Designing a minibinder against an anaphase-promoting complex subunit

The target was an anaphase-promoting complex subunit from Pentapetalae, possibly just one domain of it: MVLEPLRQASEELELLEYNELAAEAFYLMAIVYDKLGQLDEREEAASSFRKHITAFENPEDMDASVYGML

The starting design was a 91-residue minibinder: SLLRNLFYSAIESAEMISGEDFSDLEDYVDEQMSKLTKKNMVKLVDKTADKVVDSIKKRIDPDNKNKDIVILLVEKFLEIIKKAAVIEANS

Backbone model:
């Protein structure tokens, strides 16, 4: 499956509670799927990205315009 | 392993988006990861990441319409890899 190593790595980062790195990995995954035209997979990755960003607690401390582009 | 999978992700993303073949870089990553220890982890990952990005930059067709986004994505993947290496070295 396309990007299976990235999915495995992102899940491992999630299990280790490295939420910032996991969010970055899902963000990149969404960009890759977007460039490949795989829009369902992009939305799934974007949802996972948003989940991990929320786990950072205070979203005001982040550049919301960058994350909102997903 | 986490680090190997992240390297594969960068390389496979570059291949799928550019349509160009970089599969020899996966073999290079496998060889470097077989030498990995906690003592050398940060330096070896840094060296491996630099080689991967430099190889893609040199080999990607300059007329490829996705050249700039591929290079940006690979650089972003490798930033994640370097951060992960620091965490793994200290675990």
């Amino acid at each position: 499956m396309v990007l299976e190593p990235l999915r495995q790595a992102s899940e491992e980062l999630e299990l280790l509670e490295y939420n910032e790195l996991a969010a970055e990995a899902f963000y990149l995954m969404a960009i890759v799927y977007d460039k490949l035209g795989q829009l369902d997979e992009r939305e799934e990755a974007a949802s996972s990205f948003r989940k991990h960003i929320t786990a950072f607690e205070n979203p005001e401390d982040m550049d919301a315009s960058v994350y909102g582009m997903l | 392993s986490l680090l190997r999978n992240l390297f594969y992700s960068a390389i496979e993303s570059a291949e799928m988006i550019s349509g160009e073949d970089f599969s020899d870089l996966e073999d290079y990553v496998d060889e470097q990861m077989s030498k990995l220890t906690k003592k050398n982890m940060v330096k070896l990952v840094d060296k491996t990441a630099d080689k991967v990005v430099d190889s893609i930059k040199k080999r990607i067709d300059p007329d490829n319409k996705n050249k700039d986004i591929v290079i940006l994505l690979v650089e972003k993947f490798l930033e994640i890899i370097k951060k992960a290496a620091v965490i793994e070295a200290n675990s």

Every structure and every gain, loss or tie described here was computed rather than measured.

The first variant combined the binder replacements L2->T, M16->L and F77->D. According to the structural model, they greatly decreased binding relative to the starting design. L2 had rested against target A9, E12 and L13, M16 against target V2, L3 and L36, and F77 against target L6, L28 and V32. The variant could not be placed reliably on the target. A charged aspartate in that last, oily patch was a plausible cause, though it was not tested alone.

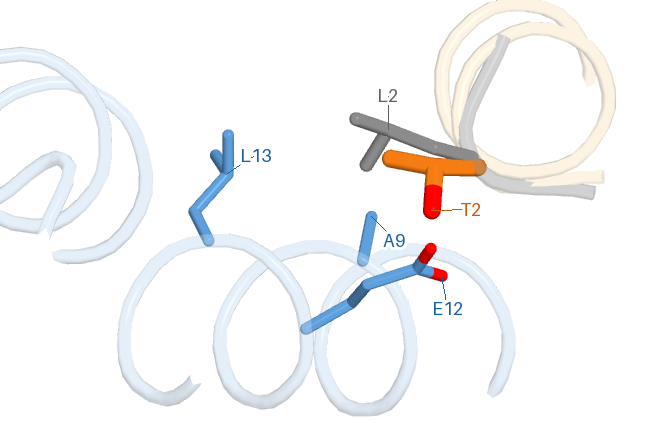
L2->T, overlaid on the earlier pose near target A9, E12 and L13, with the old side chain gray, the new one orange and target residues blue. These views use one predicted model apiece and draw its polar contacts as dashes; the discussion ignores those that don't recur across predictions.

L6->R, E12->D and I87->R, all in the binding region, were predicted to strongly disfavor binding. Binder L6 had touched target A9, binder E12 had touched target P5, and I87 had lain against target Y18 and L21. No dependable arrangement emerged afterward. Long, charged arginines may have been poor stand-ins for hydrophobic side chains, and the shorter aspartate may have lost its reach.

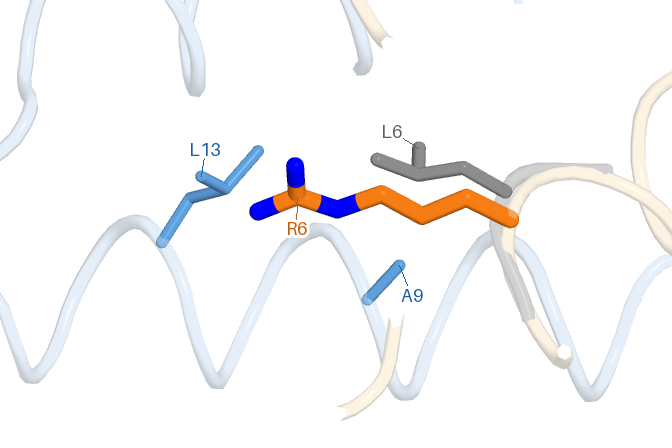
L6->R, overlaid on the earlier pose near target A9 and L13.

For S13->L with K76->I, the model expected binding to fall sharply. S13 had met target V32, and K76 had met target L28. Hydrophobic replacements looked like a natural match for those partners, yet the complex became uncertain. Perhaps leucine needed more room than the small serine had occupied.

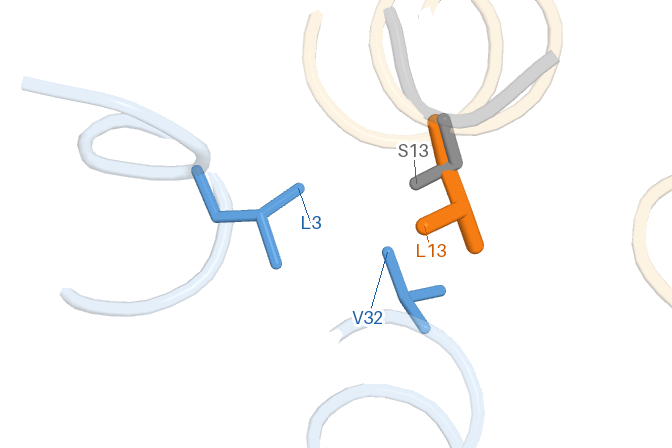
S13->L, overlaid on the earlier pose near target L3 and V32.

Against the starting design, M16->E with S91->N was predicted to win on binding by a wide margin. M16 had sat among hydrophobic target side chains, whereas E16 hydrogen-bonded to the backbone of target L3 and touched target P5. N91, in the binder's tail, hydrogen-bonded to target Y18, where serine had had no steady partner.

The binder also shifted. Its L2 left target A9 and L13 for L16 and Y18, and its N5 gained a hydrogen bond to target E12. New polar anchors at opposite ends of the site may have favored this seating. The variant became the working design.

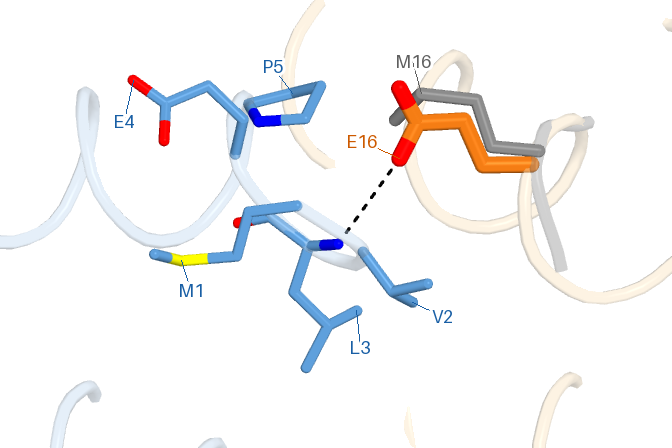
M16->E beside target V2, L3, E4 and P5, with the old binder overlaid on the new pose.

In silico, the affinity of the S9->A and K76->D variant declined steeply relative to the working design. S9 had touched target P5 and hydrogen-bonded to its backbone, while A9 touched target L6 instead. D76 still met target L28, but binder L2 slid back toward its earlier partners. Aspartate lacks lysine's long hydrocarbon stem and may have made a poor neighbor for leucine, although either replacement could have been responsible.

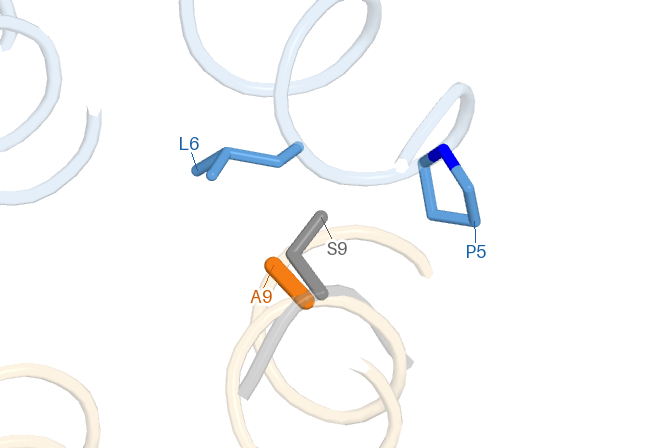
S9->A beside target P5 and L6, with the old binder overlaid on the new pose.

According to the structural model, F77->W with K83->R left binding about the same. Tryptophan retained the phenylalanine's contacts with target L6, A9 and L28 and added A25. Arginine preserved the salt bridge to target E24 and formed another with E20, while binder S13 lost a hydrogen bond to the backbone of target L6. The side chains kept their chemical character, which may explain the tolerance, but the added contacts brought no net advantage. Neither replacement was carried forward.

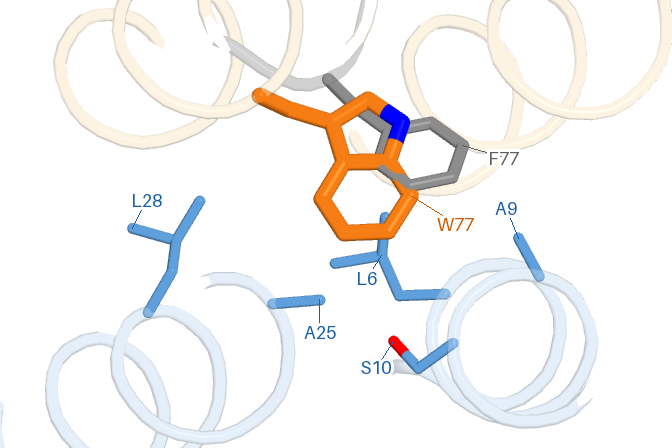
F77->W among target L6, A9, S10, A25 and L28.

K83->A, A84->G and N91->F were expected to weigh heavily against binding. Alanine gave up the salt bridge to target E24 and only grazed target L21, as position 84 did both before and after. F91 leaned on target Y18 but could not hydrogen-bond as asparagine had. The lost polar links probably mattered, and glycine may also have loosened the binder's fourth helix.

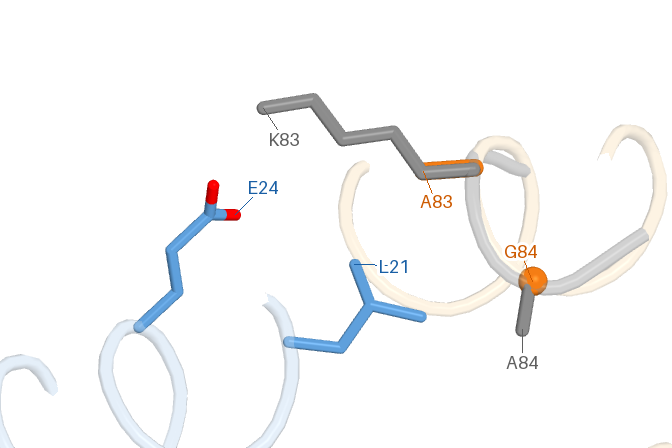
K83->A and A84->G near target L21 and E24.

For S9->A, E12->Q and I87->A together, the model expected binding to rise. Binder A9 traded the serine's hydrogen bond for nonpolar contact with both P5 and L6 of the target. Q12 stayed against target P5, and A87 kept target Y18 while releasing L21. Binder L2 also regained target L13.

Alanine favors helices, and removing a negative charge might have suited this acidic target, but no single replacement could be credited. Since S9->A had also appeared in a losing variant, suspicion for that earlier loss shifted toward K76->D. All three replacements entered the working design.

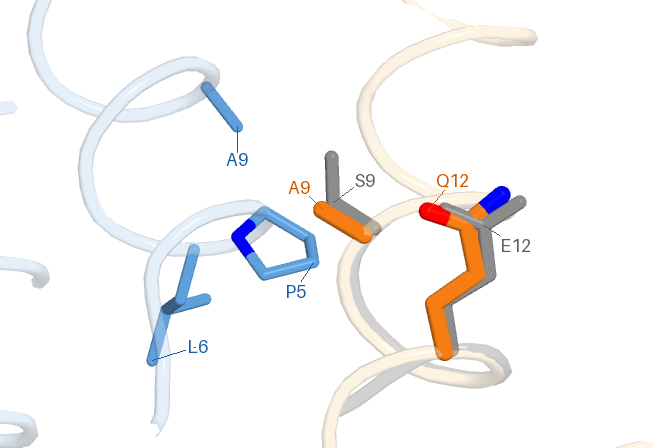
S9->A and E12->Q beside target P5, L6 and A9.

Against the working design, L73->M with I80->Y was a predicted loss on binding. Methionine kept the leucine's partners, target L6 and V32. Tyrosine stayed with target E24 and A25 but exchanged L21 for L28, and binder I17 lost touch with target L36. The bulkier ring may have fitted less comfortably than isoleucine.

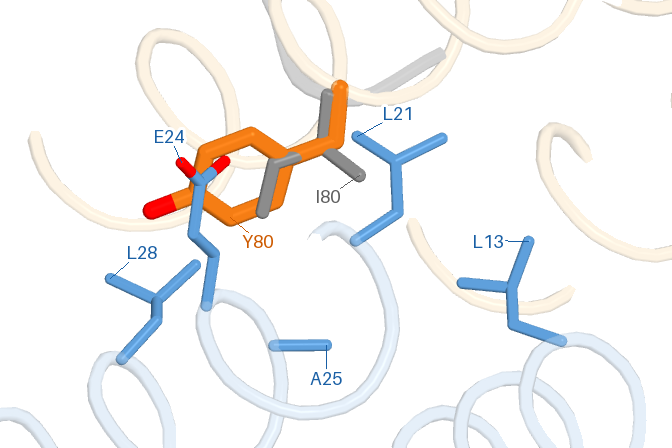
I80->Y among target L13, L21, E24, A25 and L28.

In silico, the affinity of the E16->Q and E88->L variant dropped below that of the working design. Q16 touched target V2 and L36, much as the original methionine had, and lacked the hydrogen bond to the backbone of target L3. E88 had both contacted and hydrogen-bonded to target Y18, whereas leucine only brushed target L16 and Y18. Binder L2 drifted back toward target A9, suggesting that one or both glutamates had helped hold the shifted seating.

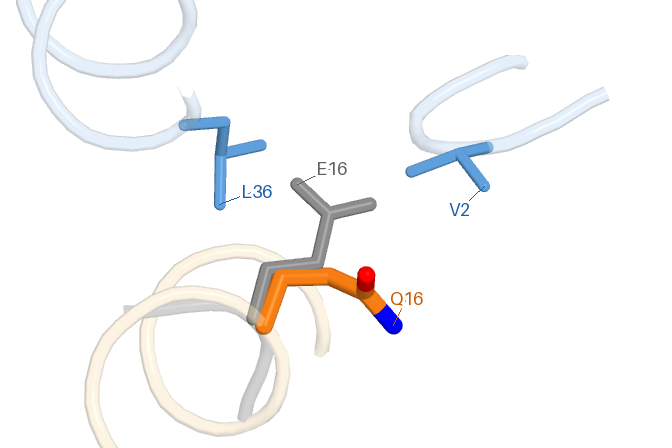
E16->Q near target V2 and L36, with the old binder overlaid on the new pose.

According to the structural model, L6->M with L78->M increased binding. Binder L6 had touched target A9 and L13, while M6 touched only L13. Position 78 had no steady target contact in either form, and E16 lost its hydrogen bond to the target backbone. The contacts did not explain the gain, though flexible methionines may have eased the fit at the interface or within the binder. This variant became the working design.

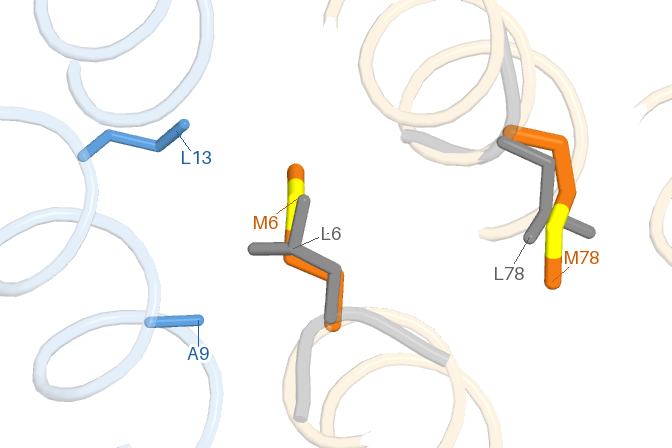
L6->M and L78->M, shown with target A9 and L13.

A9->I, I17->E and L72->I, all within the binding region, were predicted to strongly disfavor binding. Binder A9 had nestled against target P5 and L6, I17 against target V2, L3 and L36, and L72 against target K35. The model found no convincing placement for the variant. Crowding at position 9 and a charge facing hydrophobic residues at position 17 were both plausible causes.

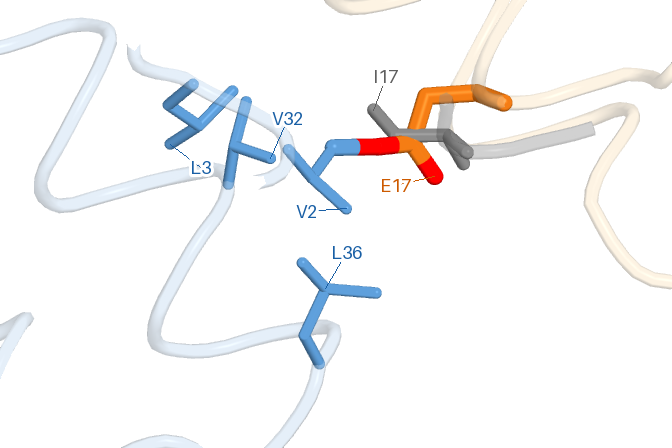
I17->E near target V2, L3, V32 and L36.

For A9->R with E88->P, the model expected binding to fall a long way. Arginine left target L6, reached target Q8 and A9, and formed a hydrogen bond to Q8 and a salt bridge to target E12. Meanwhile, binder N5 lost its own hydrogen bond to that glutamate, and P88 lost hold of target Y18. The arginine may have displaced useful interactions, and proline may have disrupted the end of the fourth helix.

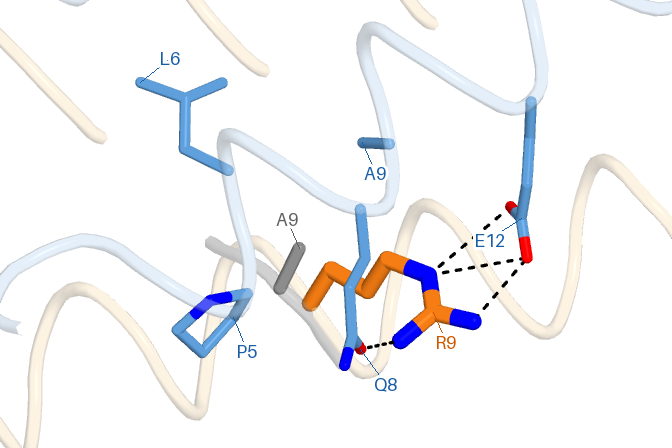
A9->R among target P5, L6, Q8, A9 and E12.

Against the working design, L2->E with A87->G was expected to lose on binding. Binder L2 had spanned target E12, L13, L16 and Y18, but glutamate kept only L16. New backbone hydrogen bonds from binder G87 and E88 to target Y18 apparently did not make up for the lost hydrophobic cover, or for glycine's weaker support of the helix.

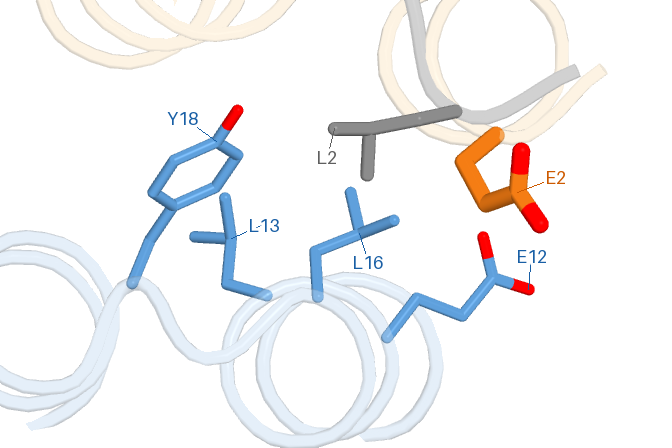
L2->E near target E12, L13, L16 and Y18.

In silico, the affinity of the L2->V, I17->Y and K83->Q variant fell far below that of the working design. The shorter valine no longer reached target Y18. Y17 kept the isoleucine's partners, while Q83 stayed against target L21 but forfeited the salt bridge to target E24. That echoed the variant containing K83->A and suggested that the positive charge mattered, although neither variant isolated it.

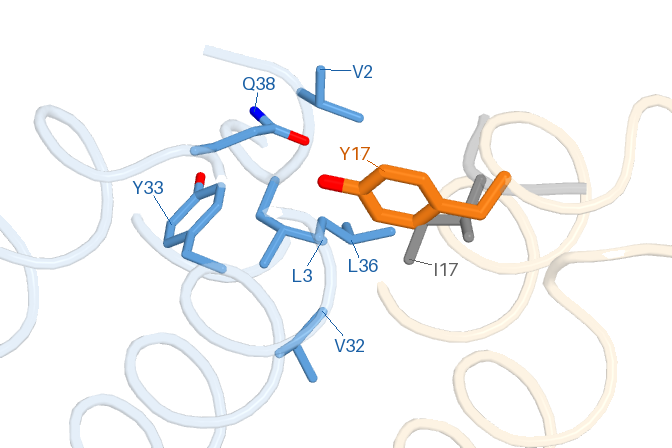
I17->Y among target V2, L3, V32, Y33, L36 and Q38.

According to the structural model, L2->K with S13->I greatly decreased binding. Leucine had covered the patch around target L13, L16 and Y18, and S13 had only skimmed target L3 and L6. The variant had no trustworthy placement. As with S13->L, a bulkier residue may have lacked room, and lysine was probably a poor match for the leucine's largely hydrophobic patch.

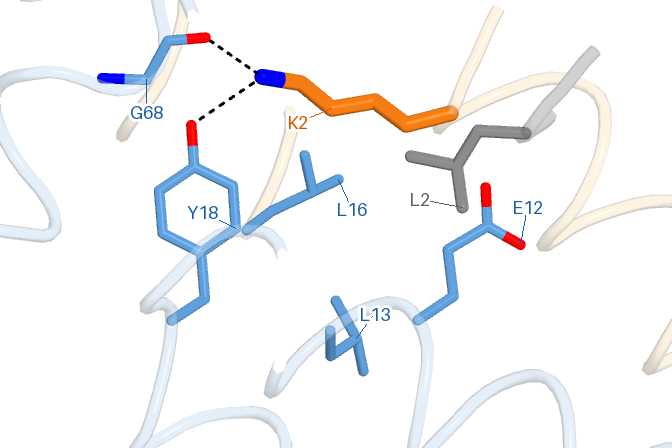
L2->K near target E12, L13, L16 and Y18.

The best design overall carried L6->M, S9->A, E12->Q, M16->E, L78->M, I87->A and S91->N. It had a confidently modelled interface and was predicted to bind far better than the starting design.

Its sequence was: SLLRNMFYAAIQSAEEISGEDFSDLEDYVDEQMSKLTKKNMVKLVDKTADKVVDSIKKRIDPDNKNKDIVILLVEKFMEIIKKAAVAEANN

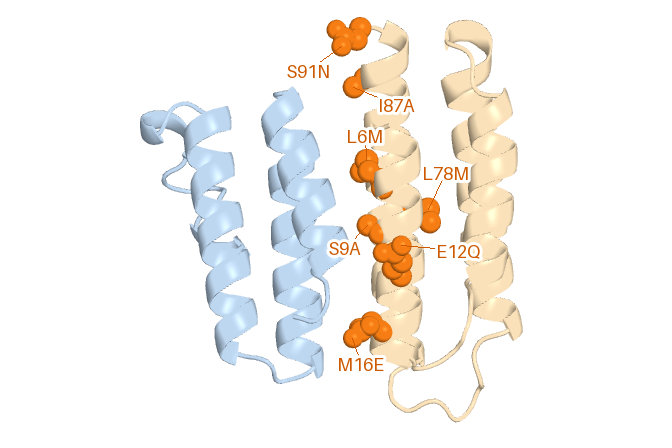
The final complex, with the target pale blue, the binder pale orange and the side chains that differ from the start shown as orange spheres.

The predictions favored a mostly hydrophobic face built from the binder's first and fourth helices, though the grouped replacements leave each individual preference an inference. On the first helix, they favored leucine at position 2 against target L13, L16 and Y18, methionine at 6 against target L13, and isoleucine at 17 against target V2, L3 and L36. Positions 9 and 13 did best small, as alanine and serine. N5 hydrogen-bonded to target E12, and Q12 rested against target P5. Glutamate was preferred at 16, even though its hydrogen bond did not persist.

On the fourth helix, I69 and L72 met target K35, while L73, the stem of K76, an aromatic ring at 77 and I80 covered the patch formed by target L6, L21, A25, L28 and V32. The predictions favored lysine or arginine at 83, opposite target E24, and alanine at 87 with a hydrogen-bonding glutamate at 88, beside target Y18. N91 had also bonded to that tyrosine but was not among the final contacts.

The features to avoid, judging by the variants predicted to bind less well, were new charges at positions 2, 6, 17 and 77, aspartate at 76, bulk at 9, 13 and 80, loss of the positive charge at 83, and glycine or proline near the end of the fourth helix.